# Nanobody variants against a Tse2 toxin domain protein

The target is a Tse2 ADP-ribosyltransferase toxin domain-containing protein from leotiomyceta.

Target sequence, possibly a single domain: MSKFIQSYTTIPKELFRLNNGPAVRLRAYPGPQRPTGLFDLLTYSGNVRPKALSPTTYMAPNGASMRPNTPKMHRLVDALRGNSIRIYSIPAGSPIPDDLILVHEFKDHYSLQARKEMTLDDLNTKITCFLGGRGKCLTKEEWLRLYPEPTETE

Starting nanobody, numbered sequentially like the target: QVQLQESGGGLVQAGGSLRLSCTTSGFLSENSIMSWFRQAPGEEREFVGAIRVSDGKTDYADSVEGRFTISRDNAKNTFYLQMNSLKTEDTAVYYCARGVNLDDYRGGEVLILVWGQGTQVTVSS

The predicted pose of the binder on its target:
Amino acid sequence: MSKFIQSYTTIPKELFRLNNGPAVRLRAYPGPQRPTGLFDLLTYSGNVRPKALSPTTYMAPNGASMRPNTPKMHRLVDALRGNSIRIYSIPAGSPIPDDLILVHEFKDHYSLQARKEMTLDDLNTKITCFLGGRGKCLTKEEWLRLYPEPTETE
Amino acid sequence: QVQLQESGGGLVQAGGSLRLSCTTSGFLSENSIMSWFRQAPGEEREFVGAIRVSDGKTDYADSVEGRFTISRDNAKNTFYLQMNSLKTEDTAVYYCARGVNLDDYRGGEVLILVWGQGTQVTVSS
């Protein structure tokens, strides 16, 4: 089943990212095929390749998960424990940097990805800087106070 | 708040078996993924296998598939790594990790929240 509804160069609606700490640290498997498990993307000789340039060749996962304020988002937030949890909020209309792209994959799931080849460290840095520069970085408690109920369907 | 405590490591001869345990305190949501990783000296931490809490579905690295099995105690927050047919290449510090699946499909992004302290497994020839 295809996991590509639409791609965006501007944030289409308020989105949130669940993160452990302030830095985005995506996990990569080095090689052409990922074993099933705990990896967000593949690398090829240390580089992340863009996979969202054409919907007919799109392959997921290949990026950082984001969701709007849905019941699913609340279930994920409720699962989080500890003081290091951060929830980035990024407003609708925020321009996405030219080397990143956002994909609406299915239901309420969005994925922020590389738009051109770059190293994993570069991707992590670019996503962290984008979310930190354009959005707010909230604790779990702050997020639940600002978003006590889901406002969108999944 | 959630803590992971590993046990069961030790010295074993090649061809032998060991069972590692990982006890987690606190709440485990349906979105939880419990995982095992290992790290040999001078190498990066390597995925070994994982179990999805919601349905018990397991997944393994190719290097251990068929020899290692992850299971859960039905009544407790204890997860096991059964290691059979051990090889000297399995020598490593083994870590339990708790994460949360951030998407609805297997093999998607998992946010690792907590690592255990590790337990040493040494396989002698």

All structures and binding effects here are computed from modelled interfaces, not measured.

## CDR3 and its partners

Q: The binder's Glu109 forms a salt bridge with target Arg17, hydrogen-bonds to Ser65 and lies against the like-charged Asp40. What does arginine in place of Glu109 do?

A: The design scores far below the starting nanobody, our first reference. The model cannot place it reliably, probably because a positive charge now faces Arg17.

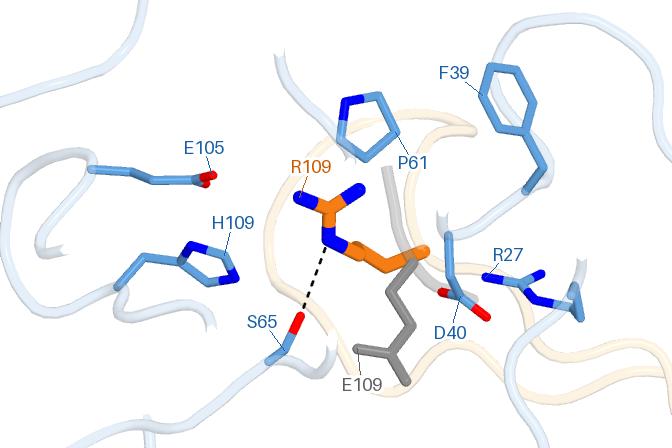
Arginine (orange) in place of Glu109 (gray), with target residues in blue, including Asp40 and Ser65. In every panel, a dashed line is a polar contact in that particular model; some don't hold up in repeat predictions, and the text doesn't count them.

Q: The binder's Asp104 rests against target Lys72 in a salt bridge. How does leucine in place of Asp104 fare?

A: It is predicted to bind far worse, with no dependable binding mode. Leucine has a similar shape but no charge, suggesting that the ion pair matters.

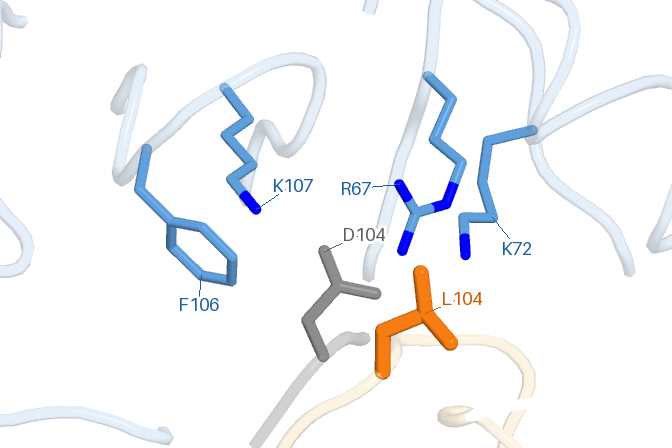
Leucine in place of Asp104, with target Arg67, Lys72 and Phe106.

Q: The backbone of binder Gly107 hydrogen-bonds to target Arg34. What about alanine in place of Gly107?

A: The predicted effect is strongly negative, and the pose becomes uncertain. The loop may need a backbone conformation that only glycine adopts easily.

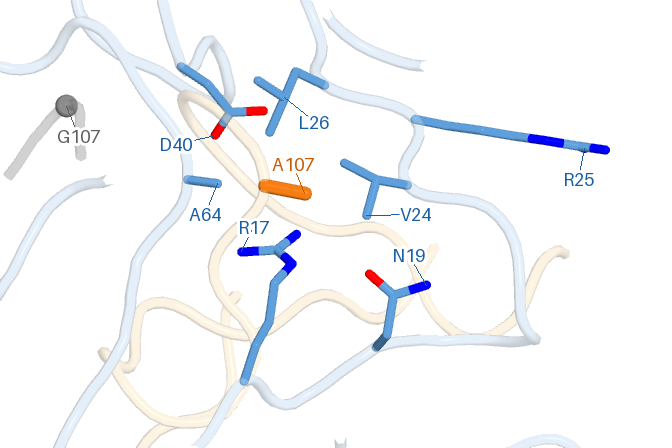
Alanine in place of Gly107, overlaid on the earlier design's pose, with target Arg17, Leu26 and Asp40.

Q: The binder's Leu111 lies along target Leu18, Asn19 and Asn20. What follows from alanine in place of Leu111?

A: By the model, binding is much less likely. No convincing complex emerges, and a methyl group is presumably too short to cover this strand.

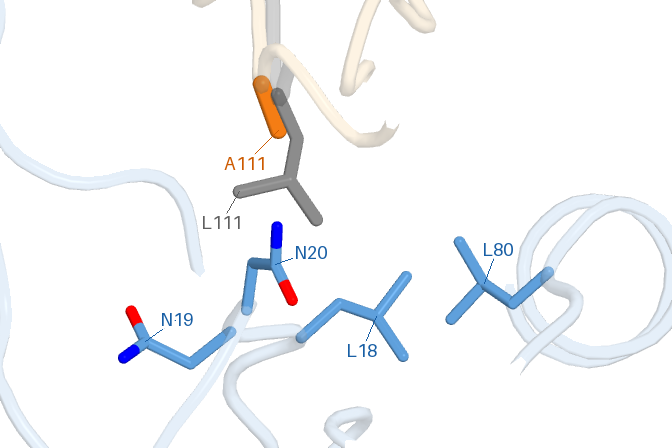
Alanine in place of Leu111, overlaid on the earlier design's pose, with target Leu18, Asn19 and Asn20.

Q: The binder's Asp103 only grazes target Arg67 and His109. How does serine in place of Asp103 compare?

A: It scores above the reference and replaces it. Ser103 settles against His109 and binder Asp104 gains a salt bridge to Arg67, though binder Asp59 loses its hydrogen bond to target Thr36. Removing one of two adjacent carboxylates may free the other to pair.

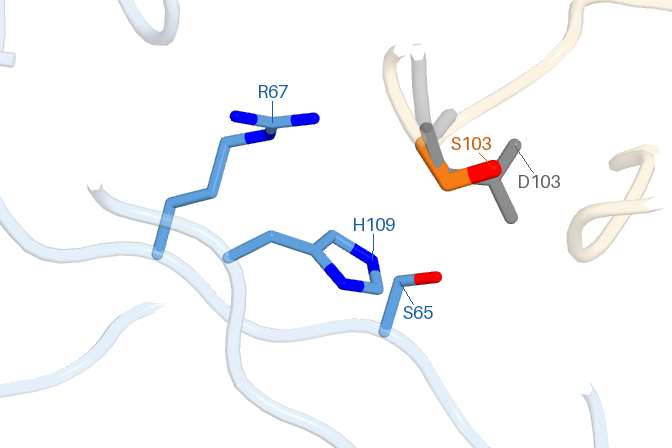
Serine in place of Asp103, with target Ser65, Arg67 and His109.

Q: In this reference, binder Glu109 keeps its partners and also touches target Leu26 and Ala64. What does valine in place of Glu109 do?

A: Predicted binding is far worse, and the placement is unreliable. Valine's side chain can neither pair with target Arg17 nor hydrogen-bond to Ser65, so losing the carboxylate seems costly even without charge reversal.

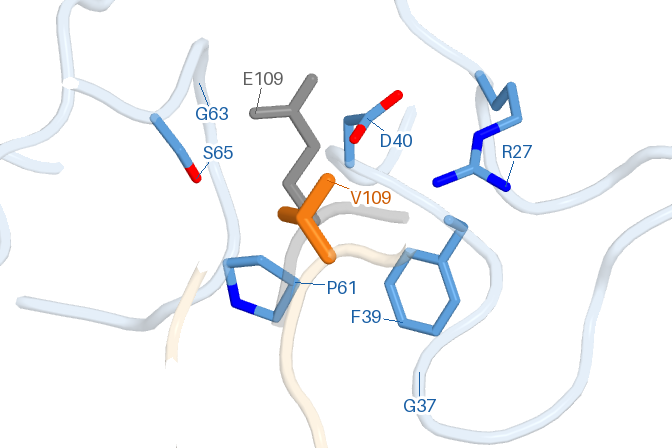
Valine in place of Glu109, with target Asp40, Pro61 and Ser65.

## Around the target's Arg34 to Asp40 loop

Q: Ile33, in the binder's CDR1, brushes target Gly37. What happens with valine in place of Ile33?

A: The predicted effect is positive, and Val33 joins Ser103 in the reference. Valine makes only slight contact with target Leu38, while binder Asn31 gains a hydrogen bond to target Lys72. The benefit may be indirect, through a repositioned CDR1.

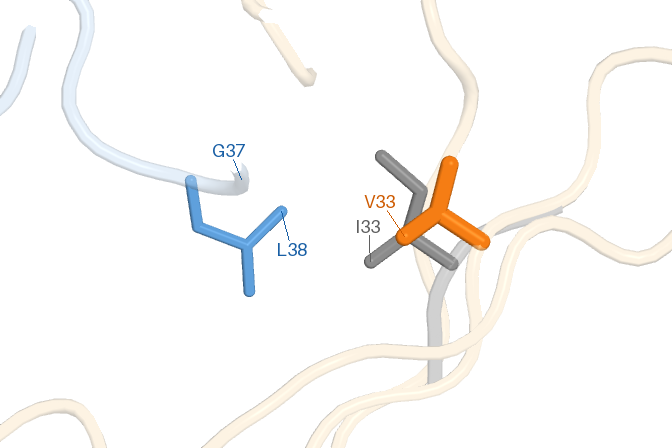
Valine in place of Ile33, with target Gly37 and Leu38.

Q: Binder Gly107 still bonds to target Arg34 through its backbone. How does leucine in place of Gly107 fare?

A: It scores far below the reference. Leucine reaches target Leu38, but the Arg34 bond disappears, as do binder Val110's backbone bond to target Asp40 and binder Glu109's contact with target Leu26. The new contact apparently comes at the price of displacing the loop.

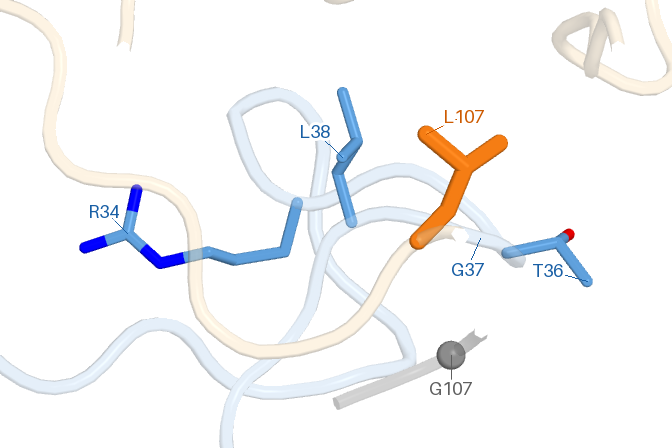
Leucine in place of Gly107, with target Arg34, Gly37 and Leu38.

Q: The binder's Gly108 lightly contacts target Arg34, Gly37 and Pro61. What is the effect of aspartate in place of Gly108?

A: The design is much less likely to bind, by the model, which finds no settled pose. Crowding, backbone strain or the added charge could be responsible.

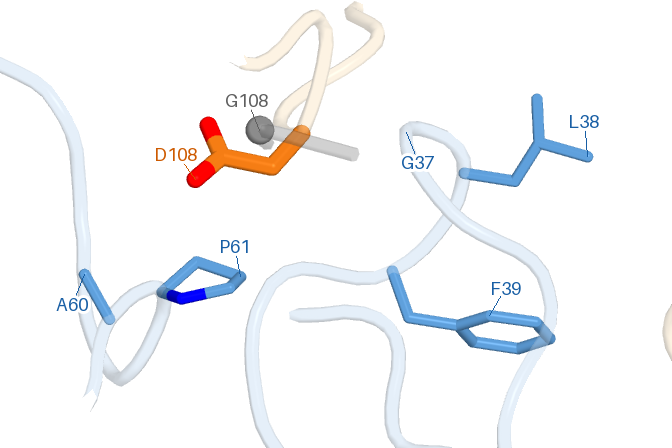
Aspartate in place of Gly108, with target Gly37, Phe39 and Pro61.

Q: At that same lightly contacting binder position, what about the smaller, neutral serine in place of Gly108?

A: This also scores far below the reference, without a trustworthy pose. Charge alone therefore seems not to explain the aspartate result.

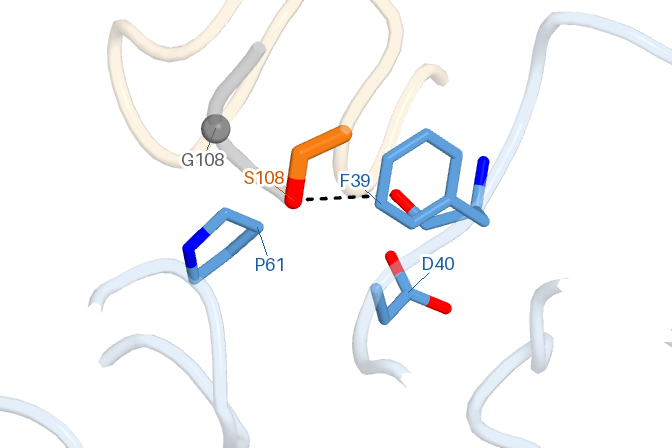
Serine in place of Gly108, with target Phe39, Asp40 and Pro61.

Q: Where the binder's backbone meets target Arg34, what does histidine in place of Gly107 do?

A: It is predicted to bind worse, though the drop is smaller than with alanine or leucine. Histidine gives up Arg34 but touches target Gly37 and hydrogen-bonds to its backbone. The binder's framework gains contacts with target Pro32 and Gln33, while some packing on target Leu26, Phe39 and Lys72 is lost. The new interactions may partly offset the loss of glycine.

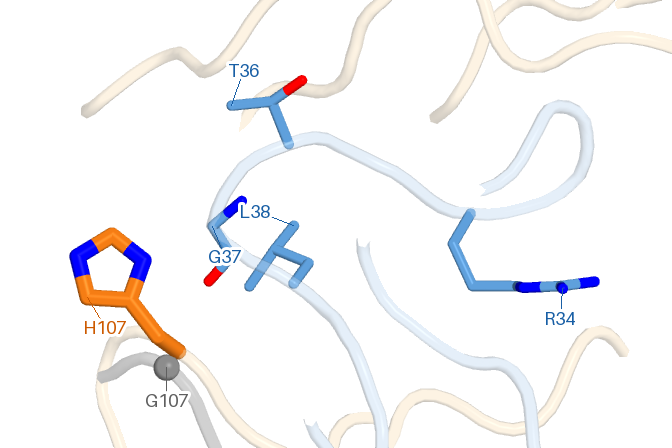
Histidine in place of Gly107, with target Arg34, Thr36 and Gly37.

Q: Binder Gly108 skims target Arg34, Gly37 and Pro61. How does the branched threonine in place of Gly108 compare?

A: The predicted effect is strongly negative, and the complex is ill-defined. Since aspartate, serine and threonine fare alike, this position probably needs glycine's small size or flexibility.

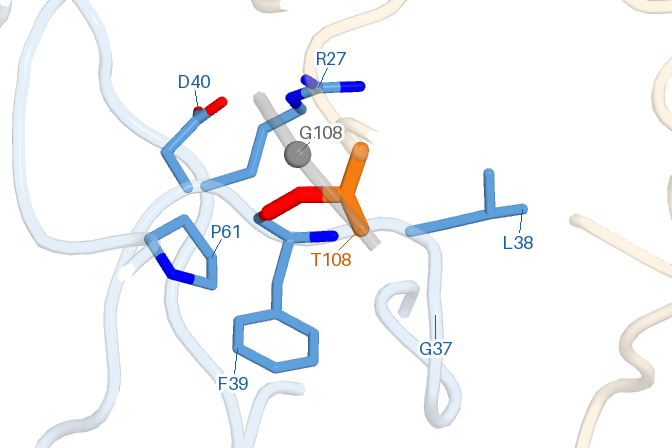
Threonine in place of Gly108, with target Gly37, Phe39 and Pro61.

## Around the target's Lys72 to Ala79 helix

Q: The binder's Leu113 leans on target Leu80, and its backbone hydrogen-bonds to Asn20. What follows from lysine in place of Leu113?

A: The design scores far below the reference and cannot be docked with confidence. A charged group beside the nonpolar Leu80 would likely shed water without compensation.

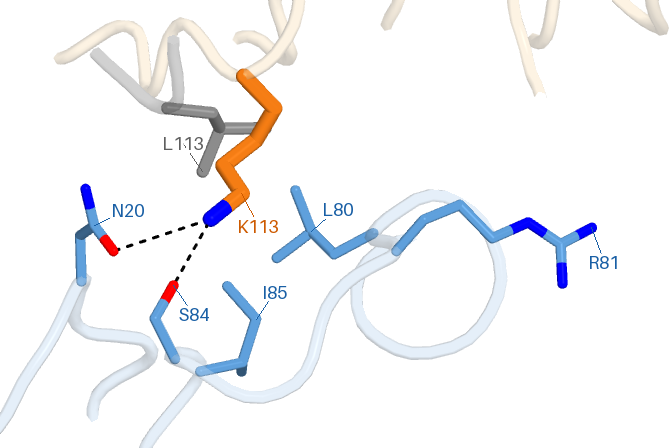
Lysine in place of Leu113, with target Asn20, Leu80 and Arg81.

Q: The binder's Asn31 hydrogen-bonds to target Lys72 and touches Leu76. What does phenylalanine in place of Asn31 do?

A: It is predicted to bind better and becomes the reference. The hydrogen bond goes, but the ring spreads across target Lys72, Arg75, Leu76 and Ala79, whose aliphatic portions plausibly suit an aromatic partner. Elsewhere, binder Val110 gains contact with target Phe39, and binder Glu109 no longer sits near the like charge of target Asp40.

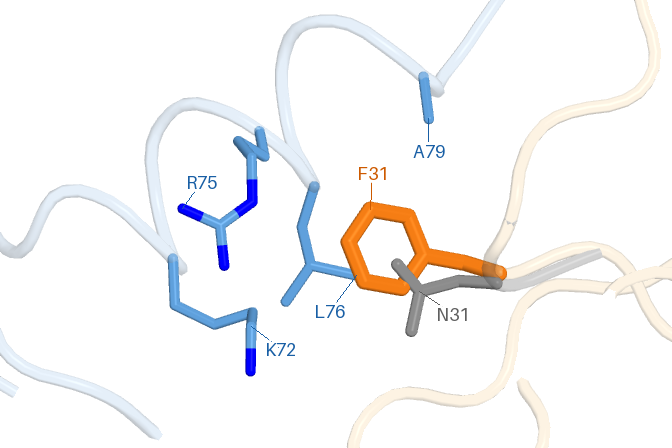
Phenylalanine in place of Asn31, with target Lys72, Arg75, Leu76 and Ala79.

Q: The neighbouring binder residue, Glu30, scarcely reaches target Arg75. What about tryptophan in place of Glu30?

A: The mutation scores below the reference. Tryptophan finds no lasting partner and, among other shifts, binder Phe31 loses contact with target Ala79. The bulk may disturb its neighbour while adding no packing of its own.

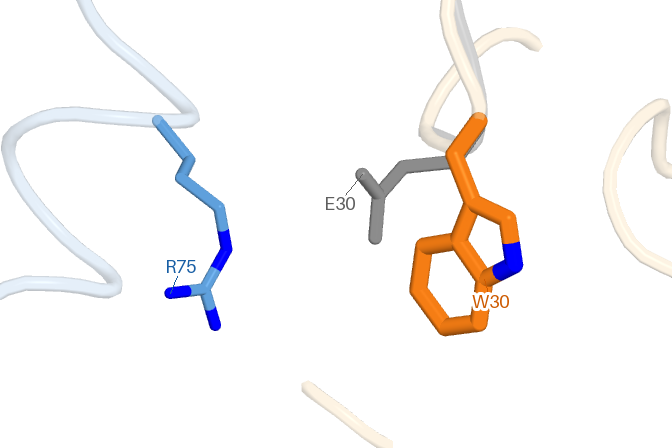
Tryptophan in place of Glu30, with target Arg75.

## The target's Phe39 loop and Arg17 to Asn20 strand

Q: The binder's Ser35 has marginal contact with target Phe39. How does tryptophan in place of Ser35 fare?

A: Binding is much less likely, by the model. Tryptophan lies against target Gly37 and hydrogen-bonds to its backbone, but binder Phe47 and Val110 both lose Phe39, and binder Glu109 again approaches target Asp40. The large ring seems to shift the target loop.

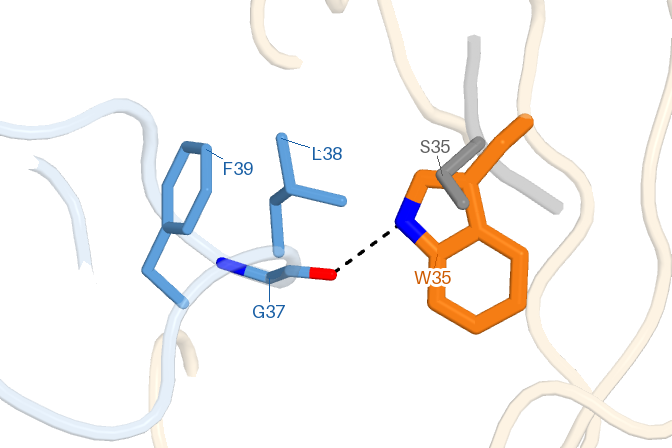
Tryptophan in place of Ser35, with target Gly37, Leu38 and Phe39.

Q: Binder Leu111 now covers target Asn19 and Asn20. What happens with threonine in place of Leu111?

A: It is predicted to bind far worse. Threonine retains only Asn20, and binder Phe31 and Val110 lose target Ala79 and Phe39, respectively. As with alanine, the side chain probably lacks leucine's nonpolar reach.

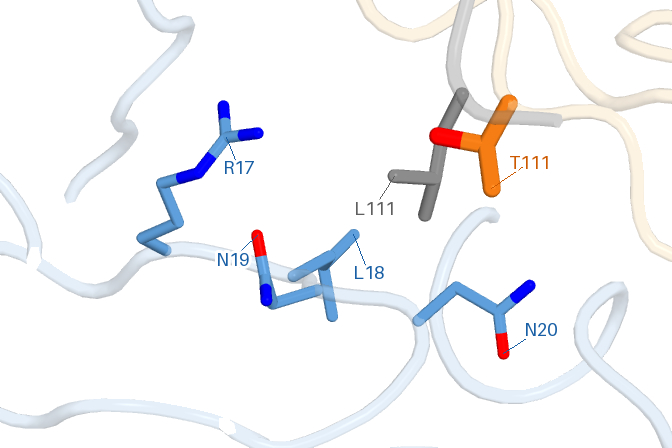
Threonine in place of Leu111, with target Leu18, Asn19 and Asn20.

Q: With Phe31 present, binder Glu109 pairs with target Arg17, bonds to Ser65 and touches Leu26. What does arginine in place of Glu109 do in this background?

A: It again scores far below the reference, with no reliable pose. The preference for a carboxylate here appears to survive the changes elsewhere.

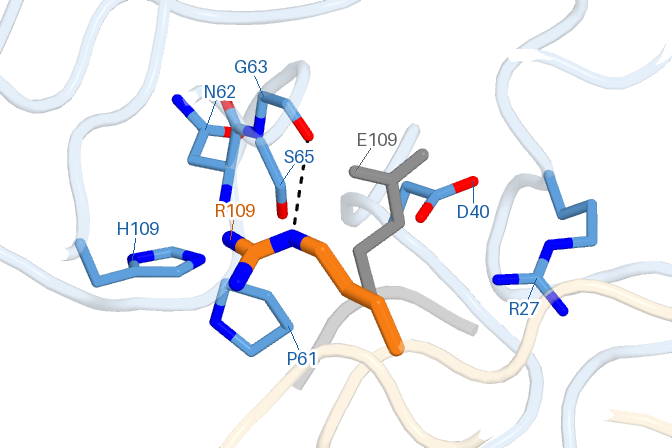
Arginine in place of Glu109, with target Arg27, Asp40 and Ser65.

## The whole interface

The best design combines phenylalanine in place of Asn31, valine in place of Ile33 and serine in place of Asp103. It scores far above the start, and its interface is modelled with confidence.

Its sequence: QVQLQESGGGLVQAGGSLRLSCTTSGFLSEFSVMSWFRQAPGEEREFVGAIRVSDGKTDYADSVEGRFTISRDNAKNTFYLQMNSLKTEDTAVYYCARGVNLSDYRGGEVLILVWGQGTQVTVSS

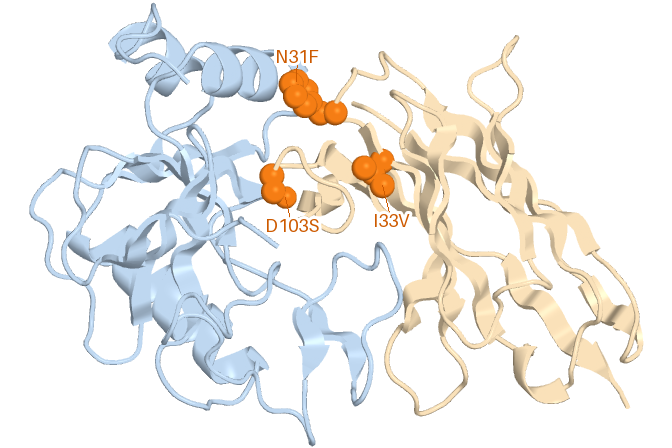
The final complex, with the target pale blue, the binder pale orange and side chains that differ from the start as orange spheres.

The predictions favor a binder with acidic side chains where they meet basic partners: Glu109 for target Arg17, with hydrogen bonds to Ser65, and Asp104 for target Arg67 and Lys72. They also favor nonpolar cover, from Phe31 on the target helix, Leu111 along target Asn19 and Asn20, and Leu113 on target Leu80. Binder Phe37, Phe47, Leu102 and Tyr105 add modelled packing, but are not varied here.

Elsewhere in the binder, the model prefers small residues: serine over aspartate at 103, valine over isoleucine at 33, and glycine at 107 and 108. It disfavors replacing either glycine, removing the paired carboxylates, shortening Leu111, putting lysine at 113 or adding tryptophan at 30 or 35.